Student: The target is a putative restriction endonuclease domain-containing protein from unclassified Bacteroidota: MLTLEKKQTVADFSKIEEGNYCQLINGEIFISPSTNHQRISRDIFKLISKYLEQNIIGEVFYAPLDVYLDIENAYEPDILYISKERKEIIKEDGIHGAPDMIIEILSLSNSYHNTKTKMKVYEKYGVKEYWIVDPYDGEAIGYVNDVNKFKEFFHGTGEFTIQLLNLKIKFEF

The starting minibinder is: TFEEGLRRFARALEEYERGRISFEELERAYDAARAAAQGRTSPADKRAMYRLEKLLFRAYRRSQ

The two are predicted to dock like this:
Amino acid sequence: MLTLEKKQTVADFSKIEEGNYCQLINGEIFISPSTNHQRISRDIFKLISKYLEQNIIGEVFYAPLDVYLDIENAYEPDILYISKERKEIIKEDGIHGAPDMIIEILSLSNSYHNTKTKMKVYEKYGVKEYWIVDPYDGEAIGYVNDVNKFKEFFHGTGEFTIQLLNLKIKFEF
Amino acid sequence: TFEEGLRRFARALEEYERGRISFEELERAYDAARAAAQGRTSPADKRAMYRLEKLLFRAYRRSQ
Repeated sequence: MLTLEKKQTVADFSKIEEGNYCQLINGEIFISPSTNHQRISRDIFKLISKYLEQNIIGEVFYAPLDVYLDIENAYEPDILYISKERKEIIKEDGIHGAPDMIIEILSLSNSYHNTKTKMKVYEKYGVKEYWIVDPYDGEAIGYVNDVNKFKEFFHGTGEFTIQLLNLKIKFEF
Repeated sequence: TFEEGLRRFARALEEYERGRISFEELERAYDAARAAAQGRTSPADKRAMYRLEKLLFRAYRRSQ
């Protein structure tokens, strides 16, 4: 598809909410996620979901889904896992408490800027395992919560193993 | 200007990697670049900020 490029105004962009950024202008502005962000999210979710069909130990969700941690912190992580022992936090209007694991797949609109802050909040509320995946170069960084402190335990490309599930993930990027 | 912010961050990162400034000093250079990017919404500018933020996060990981 050909994208028409023209000068844009701050007003045009200030009225657009979220998602990936798109510059098709001729009376038409639309936001679309990167193909790789969606592909990676889908493929990782599929692997986890398939595993959980054979191992009835919890439930996996994908965005959009609100996770309410406190009055100042409500997030929509790309992928989250909740053990069956903690299913009480799953409510009709979202997740009310810390998931056991979160996977964030970055984008231009949800990048490293808030990652340090989010990690501190997730750490505080007891998220056990946290993954950062960069869809542009396939970097994956994994953290485990060790006595209220995330400790990096993995750094790699295109693959990682979810410790809570002992499940290897491979993804194309 | 935003371009000056990018250059200042790049120099600050070199100084940080050489041990000449603290992570907090590097973070201030990032904050200045981010402030200069306010109101810039082009895909190229967003990708440039994404790259800066990745570099800052990599430096943060090393400071832990």

None of these binders has been made or assayed; all structures and binding effects are predictions. What do binder substitutions P43E, R47D and Y50K do?

Tutor: Predicted binding is much weaker. In the starting binder's third helix, Y50 lies against target L106, S107, L108, S111, Y112 and Y136 and hydrogen-bonds to D134. Binder R47 touches target L108, while P43 has no steady partner. The variant finds no reliable placement, plausibly because it loses that well-surrounded ring.

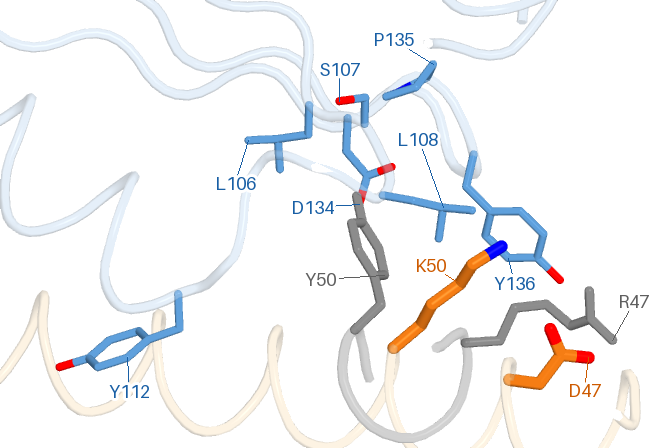
Y50K and R47D near target L106, L108, D134 and Y136, with old side chains gray, new ones orange and target residues blue. Each close-up shows one of several predicted models, with close polar atoms joined by dashes; the description keeps to bonds found in a majority of the models.

Student: What about E53N with R61L?

Tutor: That is a predicted loss. Binder E53 hydrogen-bonds to target S111 and the H113 backbone; the shorter asparagine bonds to the N110 and Y112 backbone in a shifted pose. R61L trades a salt bridge with target E152 for packing against M119 and Y143. Either exchange could be responsible.

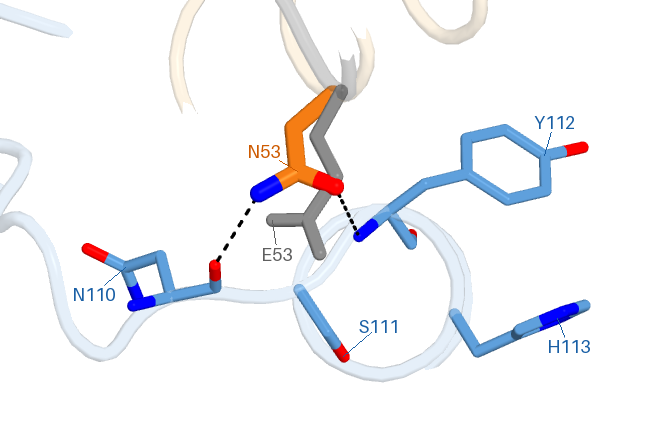
E53N beside target N110, S111, Y112 and H113.

Student: And E27D, R34Y and Y50L?

Tutor: They are predicted to be very damaging, leaving no dependable pose. Beforehand, binder E27 pairs with target K116, and binder R34 hydrogen-bonds to target H113. Leucine at 50 cannot reproduce tyrosine's hydrogen bond to target D134, so three polar links are at risk together.

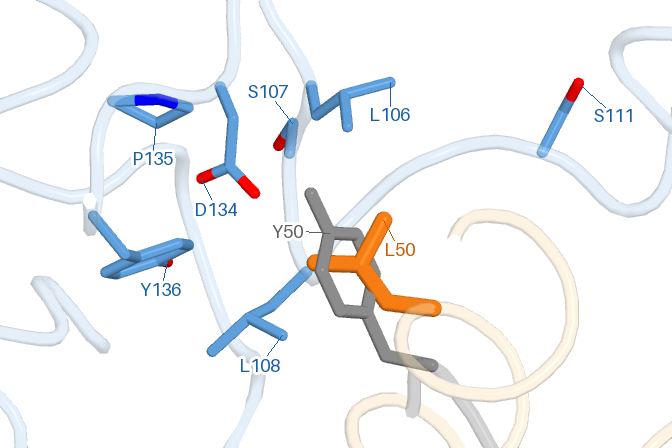
Y50L among target L106, L108, D134 and Y136.

Student: How do K46Q, F57I and Y60M fare?

Tutor: The predicted loss is large, and the binder's placement is uncertain. Binder F57 ordinarily nestles among target Y112, T115, M119 and I132, with binder Y60 against target K116; K46 only grazes target L108. Removing two aromatic rings probably leaves this surface poorly covered.

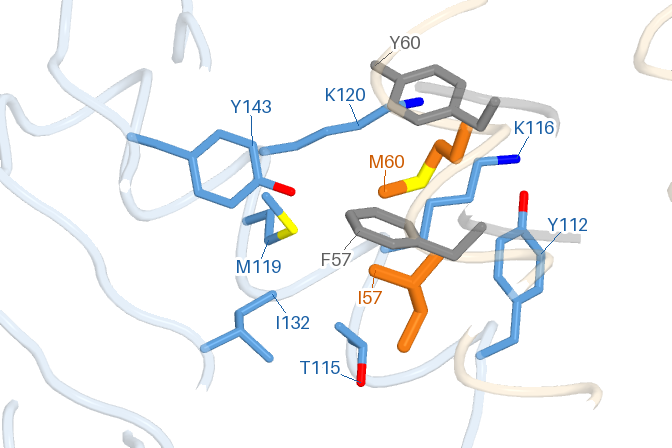
F57I and Y60M near target Y112, K116, M119 and I132.

Student: What follows from R34L, K46L and E53R?

Tutor: Much weaker predicted binding. R34L gives up the hydrogen bond to target H113, and K46L still only skims L108. The arginine at 53 reaches target L106, N110 and T115, but the binder moves and its Y50 leaves target L106. New contacts need not repay the ones they displace.

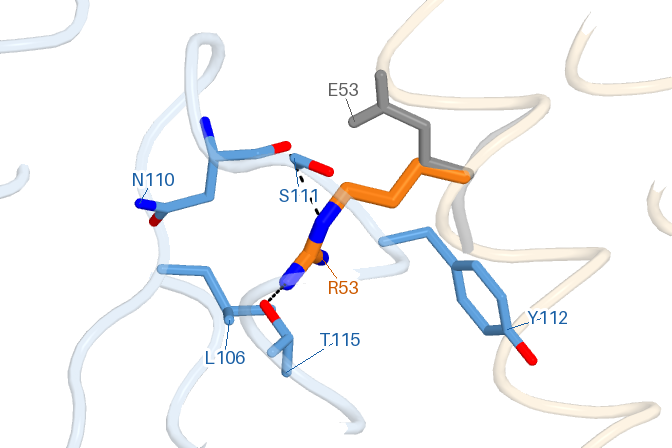
E53R near target L106, N110 and T115, with the old binder overlaid on the new pose.

Student: And P43V with K46D?

Tutor: The pair is predicted to be damaging. Valine gains contact with target I16 and N20 as the pose shifts, while aspartate, like lysine, hardly meets L108. These contacts do not explain the loss.

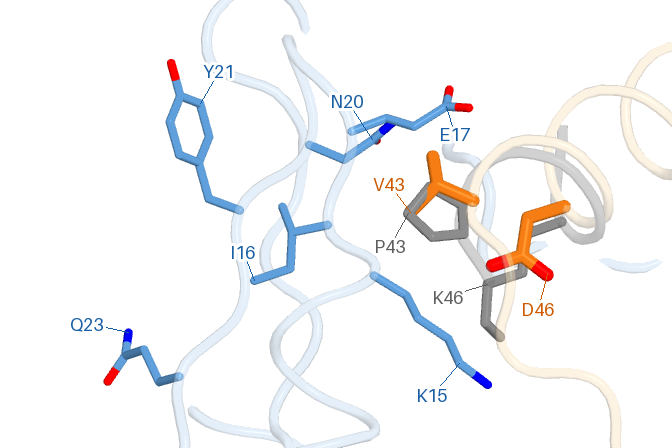
P43V and K46D with target I16, E17, N20 and Y21.

Student: What do R34W and S42M do?

Tutor: Predicted binding is weaker. Tryptophan loses arginine's hold on target H113 and merely brushes S111, and the binder's loop position 42 has no steady partner either way. The shifted pose brings binder K46 onto target I31, apparently without compensating.

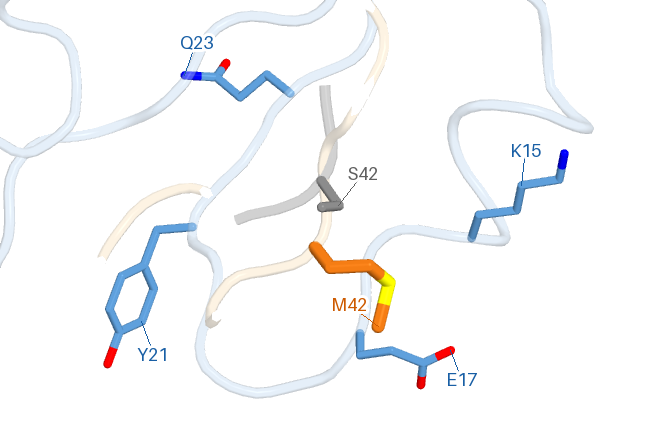
S42M with target K15, E17, Y21 and Q23.

Student: How about K46I, Y50H and L56I?

Tutor: This variant is a predicted gain and becomes the working design. The isoleucines at 46 and 56 rest against target L108 and Y112 respectively, where their predecessors make little or no contact. Histidine covers less surface than tyrosine but keeps the hydrogen bond to target D134. As the pose adjusts, binder Y30 bonds to the target's Y112 backbone. Added nonpolar packing around a preserved polar anchor may explain it, though no substitution is isolated.

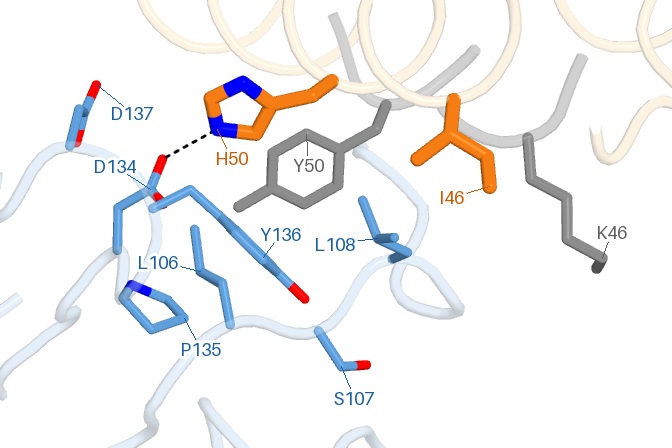
Y50H and K46I near target L108, D134 and Y136.

Student: From there, what do E53M and F57R do?

Tutor: They bring a large predicted loss. Methionine touches target L106 and L108 but forfeits glutamate's bond to the Y112 backbone. Arginine loses phenylalanine's contacts with target T115 and M119 and puts a charge beside nonpolar L106 and I132, which is probably costly.

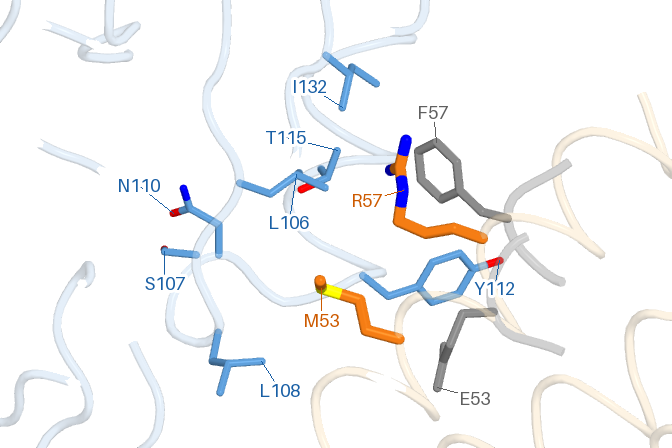
F57R and E53M among target L106, L108, Y112 and I132.

Student: And K54Y, I56L and Y60W?

Tutor: Predicted binding is far weaker, with no trustworthy pose. Binder K54 forms salt bridges with target D134, D137 and E139, an acidic cluster that neutral tyrosine cannot balance. That is a likely cause, although the other two substitutions also alter residues touching target Y112.

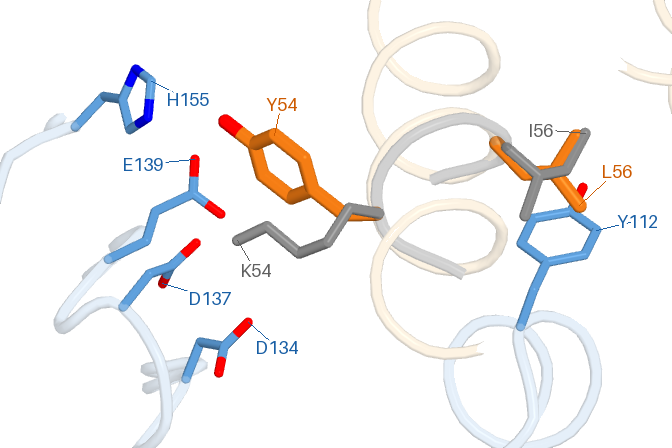
K54Y and I56L near target Y112, D134, D137 and E139, with the variant overlaid on the earlier pose.

Student: What happens with Y30E, R34M and R61I?

Tutor: The combination is predicted to be strongly damaging. Y30E exchanges contacts with target Y112 and H113 for a salt bridge to K116, while R34M moves from target S111 onto Y112 and H113. R61I meets target M119, Y143 and F150 but drops the E152 salt bridge. Binder F23 and E27 also leave target Y112, so the cost may be widely spread.

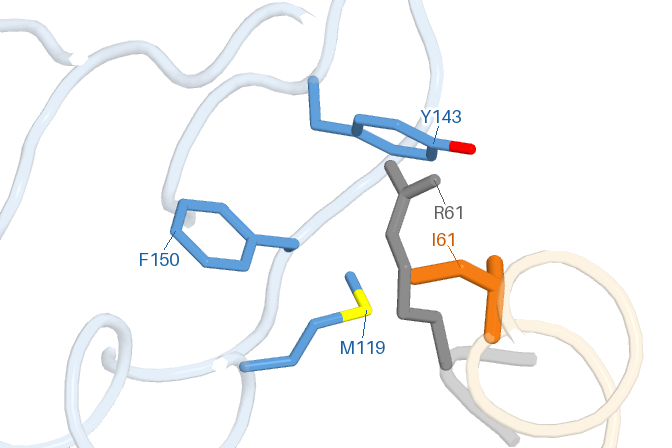
R61I beside target M119, Y143 and F150, with the old binder overlaid on the new pose.

Student: What about Y60W with R61V?

Tutor: Predicted binding weakens. Tryptophan keeps tyrosine's contacts with target Y112 and K116 and adds K120. Valine reaches target M119 and Y143 but cannot pair with E152. Leucine, isoleucine and valine at 61 all appear in losing variants, suggesting that arginine's charge or reach matters.

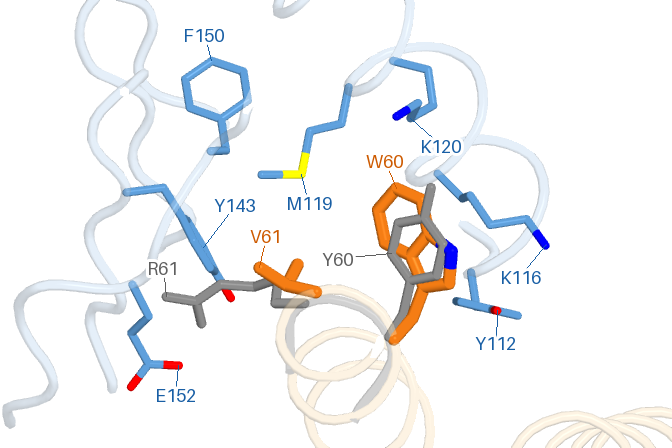
R61V and Y60W near target K116, M119, Y143 and E152, with the old binder overlaid on the new pose.

Student: And Y60W with R47F?

Tutor: This pair is predicted to be advantageous, and both join the working design. Binder R47 has no steady partner at this stage, whereas phenylalanine meets target Y21, L108 and Y136. Tryptophan extends beyond target Y112 and K116 to M119 and K120. The pose shifts, bringing binder H50 onto target L106 and L108 while binder F23 and Y30 lose contacts. Broad rings seem to suit both patches, since even lysines offer nonpolar stems for packing.

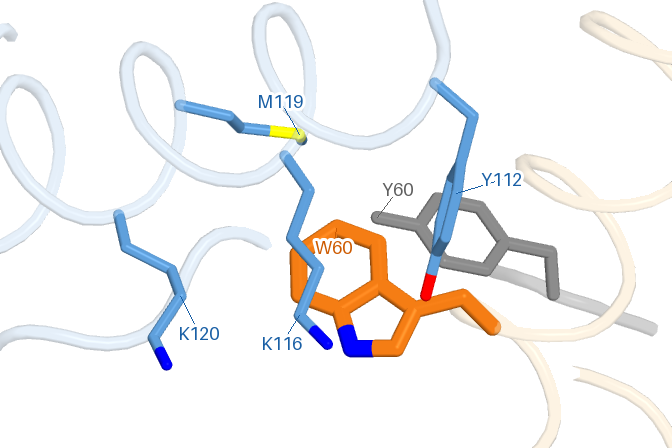
Y60W against target Y112, K116, M119 and K120.

Student: How do R18A and E53N compare with that?

Tutor: They give a predicted loss. Binder position 18 has no lasting target contact before or after. Asparagine keeps glutamate's bond to the target's Y112 backbone and adds one to N110, so the contacts offer no clear explanation.

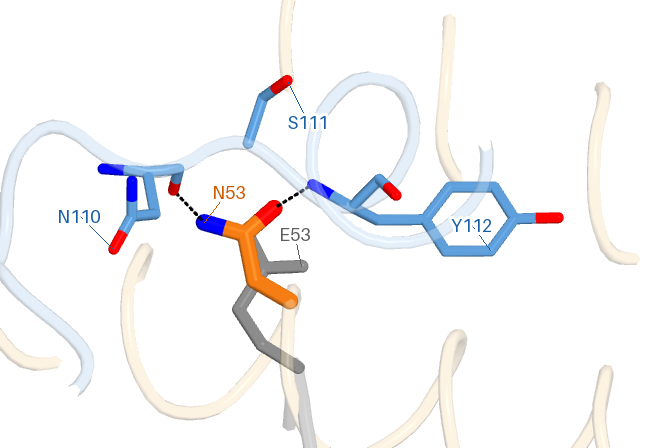
E53N beside target N110, S111 and Y112.

Student: What about Y16W, Q38I and F57L?

Tutor: Binding is predicted to be weaker. Binder positions 16 and 38 stay out of steady contact. Leucine retains target Y112 and T115 and gains L106, but loses M119 and I132, while binder F47 slips off target L108 and Y136. The smaller side chain may seat the helix differently.

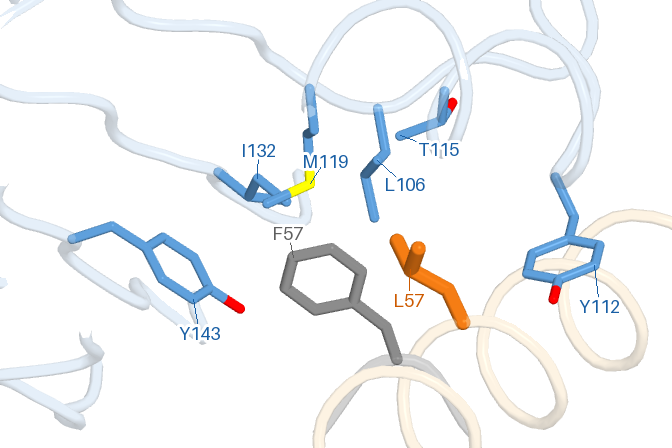
F57L among target L106, Y112, T115, M119 and I132.

Student: And Q38I, E53N and F57L together?

Tutor: Here the predicted loss is large. Binder position 38 remains unengaged, and asparagine again bonds to the backbone of target N110 and Y112. Leucine keeps target M119 this time and adds K116, but again misses I132, which phenylalanine reaches.

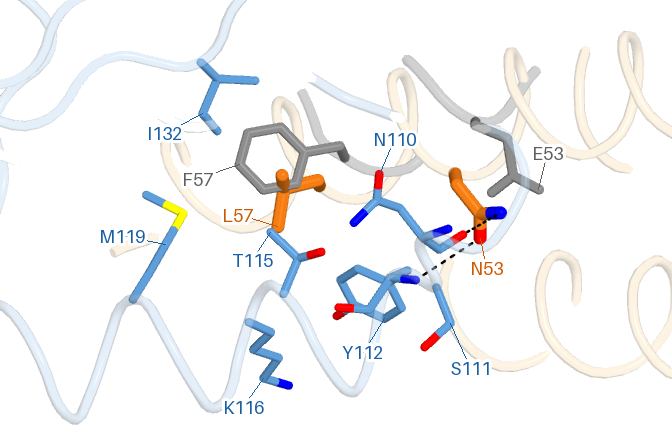
F57L and E53N near target N110, Y112, M119 and I132.

Student: What do R34E, F47R and W60Y do?

Tutor: They are predicted to be damaging. Reverting binder position 47 removes its packing against target Y21, L108 and Y136, and reverting 60 removes its contact with M119 and K120. R34E loses only a faint touch on target S111. This supports the value of the two rings, though the charge reversal could contribute.

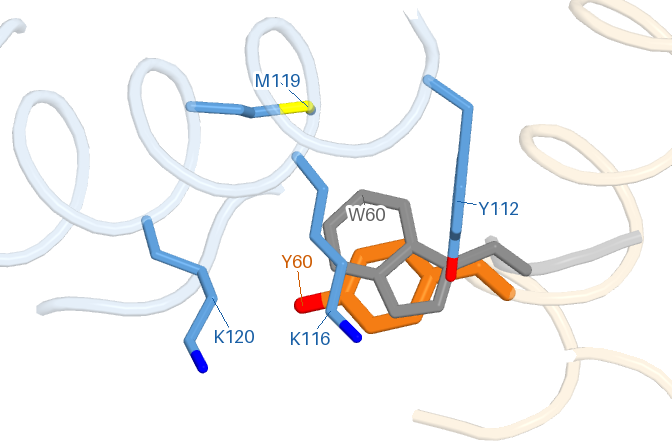
W60Y against target Y112, K116, M119 and K120.

Student: And just E53N with F57L?

Tutor: Predicted binding is much weaker, so the earlier large loss does not require Q38I. Asparagine again adds a backbone bond to target N110, and leucine loses I132. Variants carrying only one of these substitutions suffer less, suggesting that their costs accumulate.

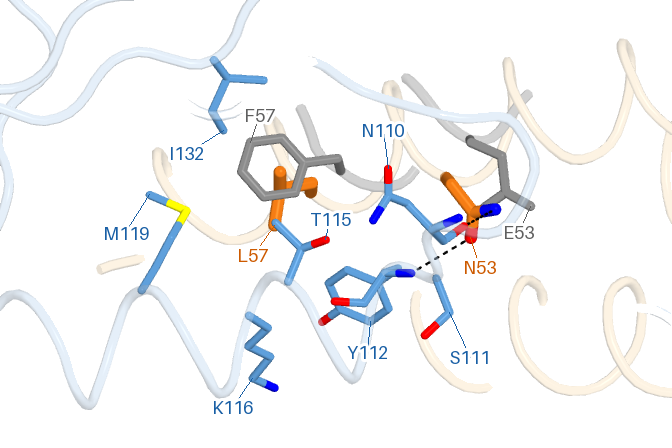
F57L and E53N with target N110, Y112, K116 and I132.

Student: Which design comes out best overall?

Tutor: The working design carrying K46I, R47F, Y50H, L56I and Y60W, with a confidently modelled interface and much stronger predicted binding than the start: TFEEGLRRFARALEEYERGRISFEELERAYDAARAAAQGRTSPADIFAMHRLEKLIFRAWRRSQ

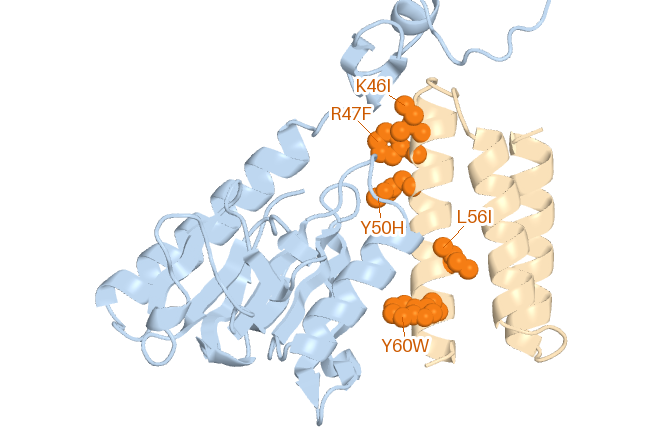
The final complex, with the target pale blue, the binder pale orange and side chains that differ from the start as orange spheres.

Student: What does this target want from a binder?

Tutor: The predictions favor an interface carried by the binder's third helix, although grouped substitutions make individual preferences inferences. For packing, they favor isoleucines at 46 and 56 against target L108 and Y112, phenylalanine at 47 against Y21, L108 and Y136, phenylalanine at 57 reaching M119 and I132, and tryptophan at 60 across Y112, K116, M119 and K120.

For polar anchors, they favor a hydrogen-bonding ring such as histidine at 50 for target D134, glutamate at 53 for the Y112 backbone, and lysine at 54 for the acidic cluster. Arginine is also favored at 61, where it ends up bonding to the target's F150 backbone while binder R58 pairs with target E152. From the second helix, binder E27, Y30 and D31 add support around target Y112, H113 and K116.

The predictions disfavor variants that remove the ring at 50 or 57, replace the binder's E53 or K54, or put an aliphatic residue at 61, even when new contacts appear in exchange.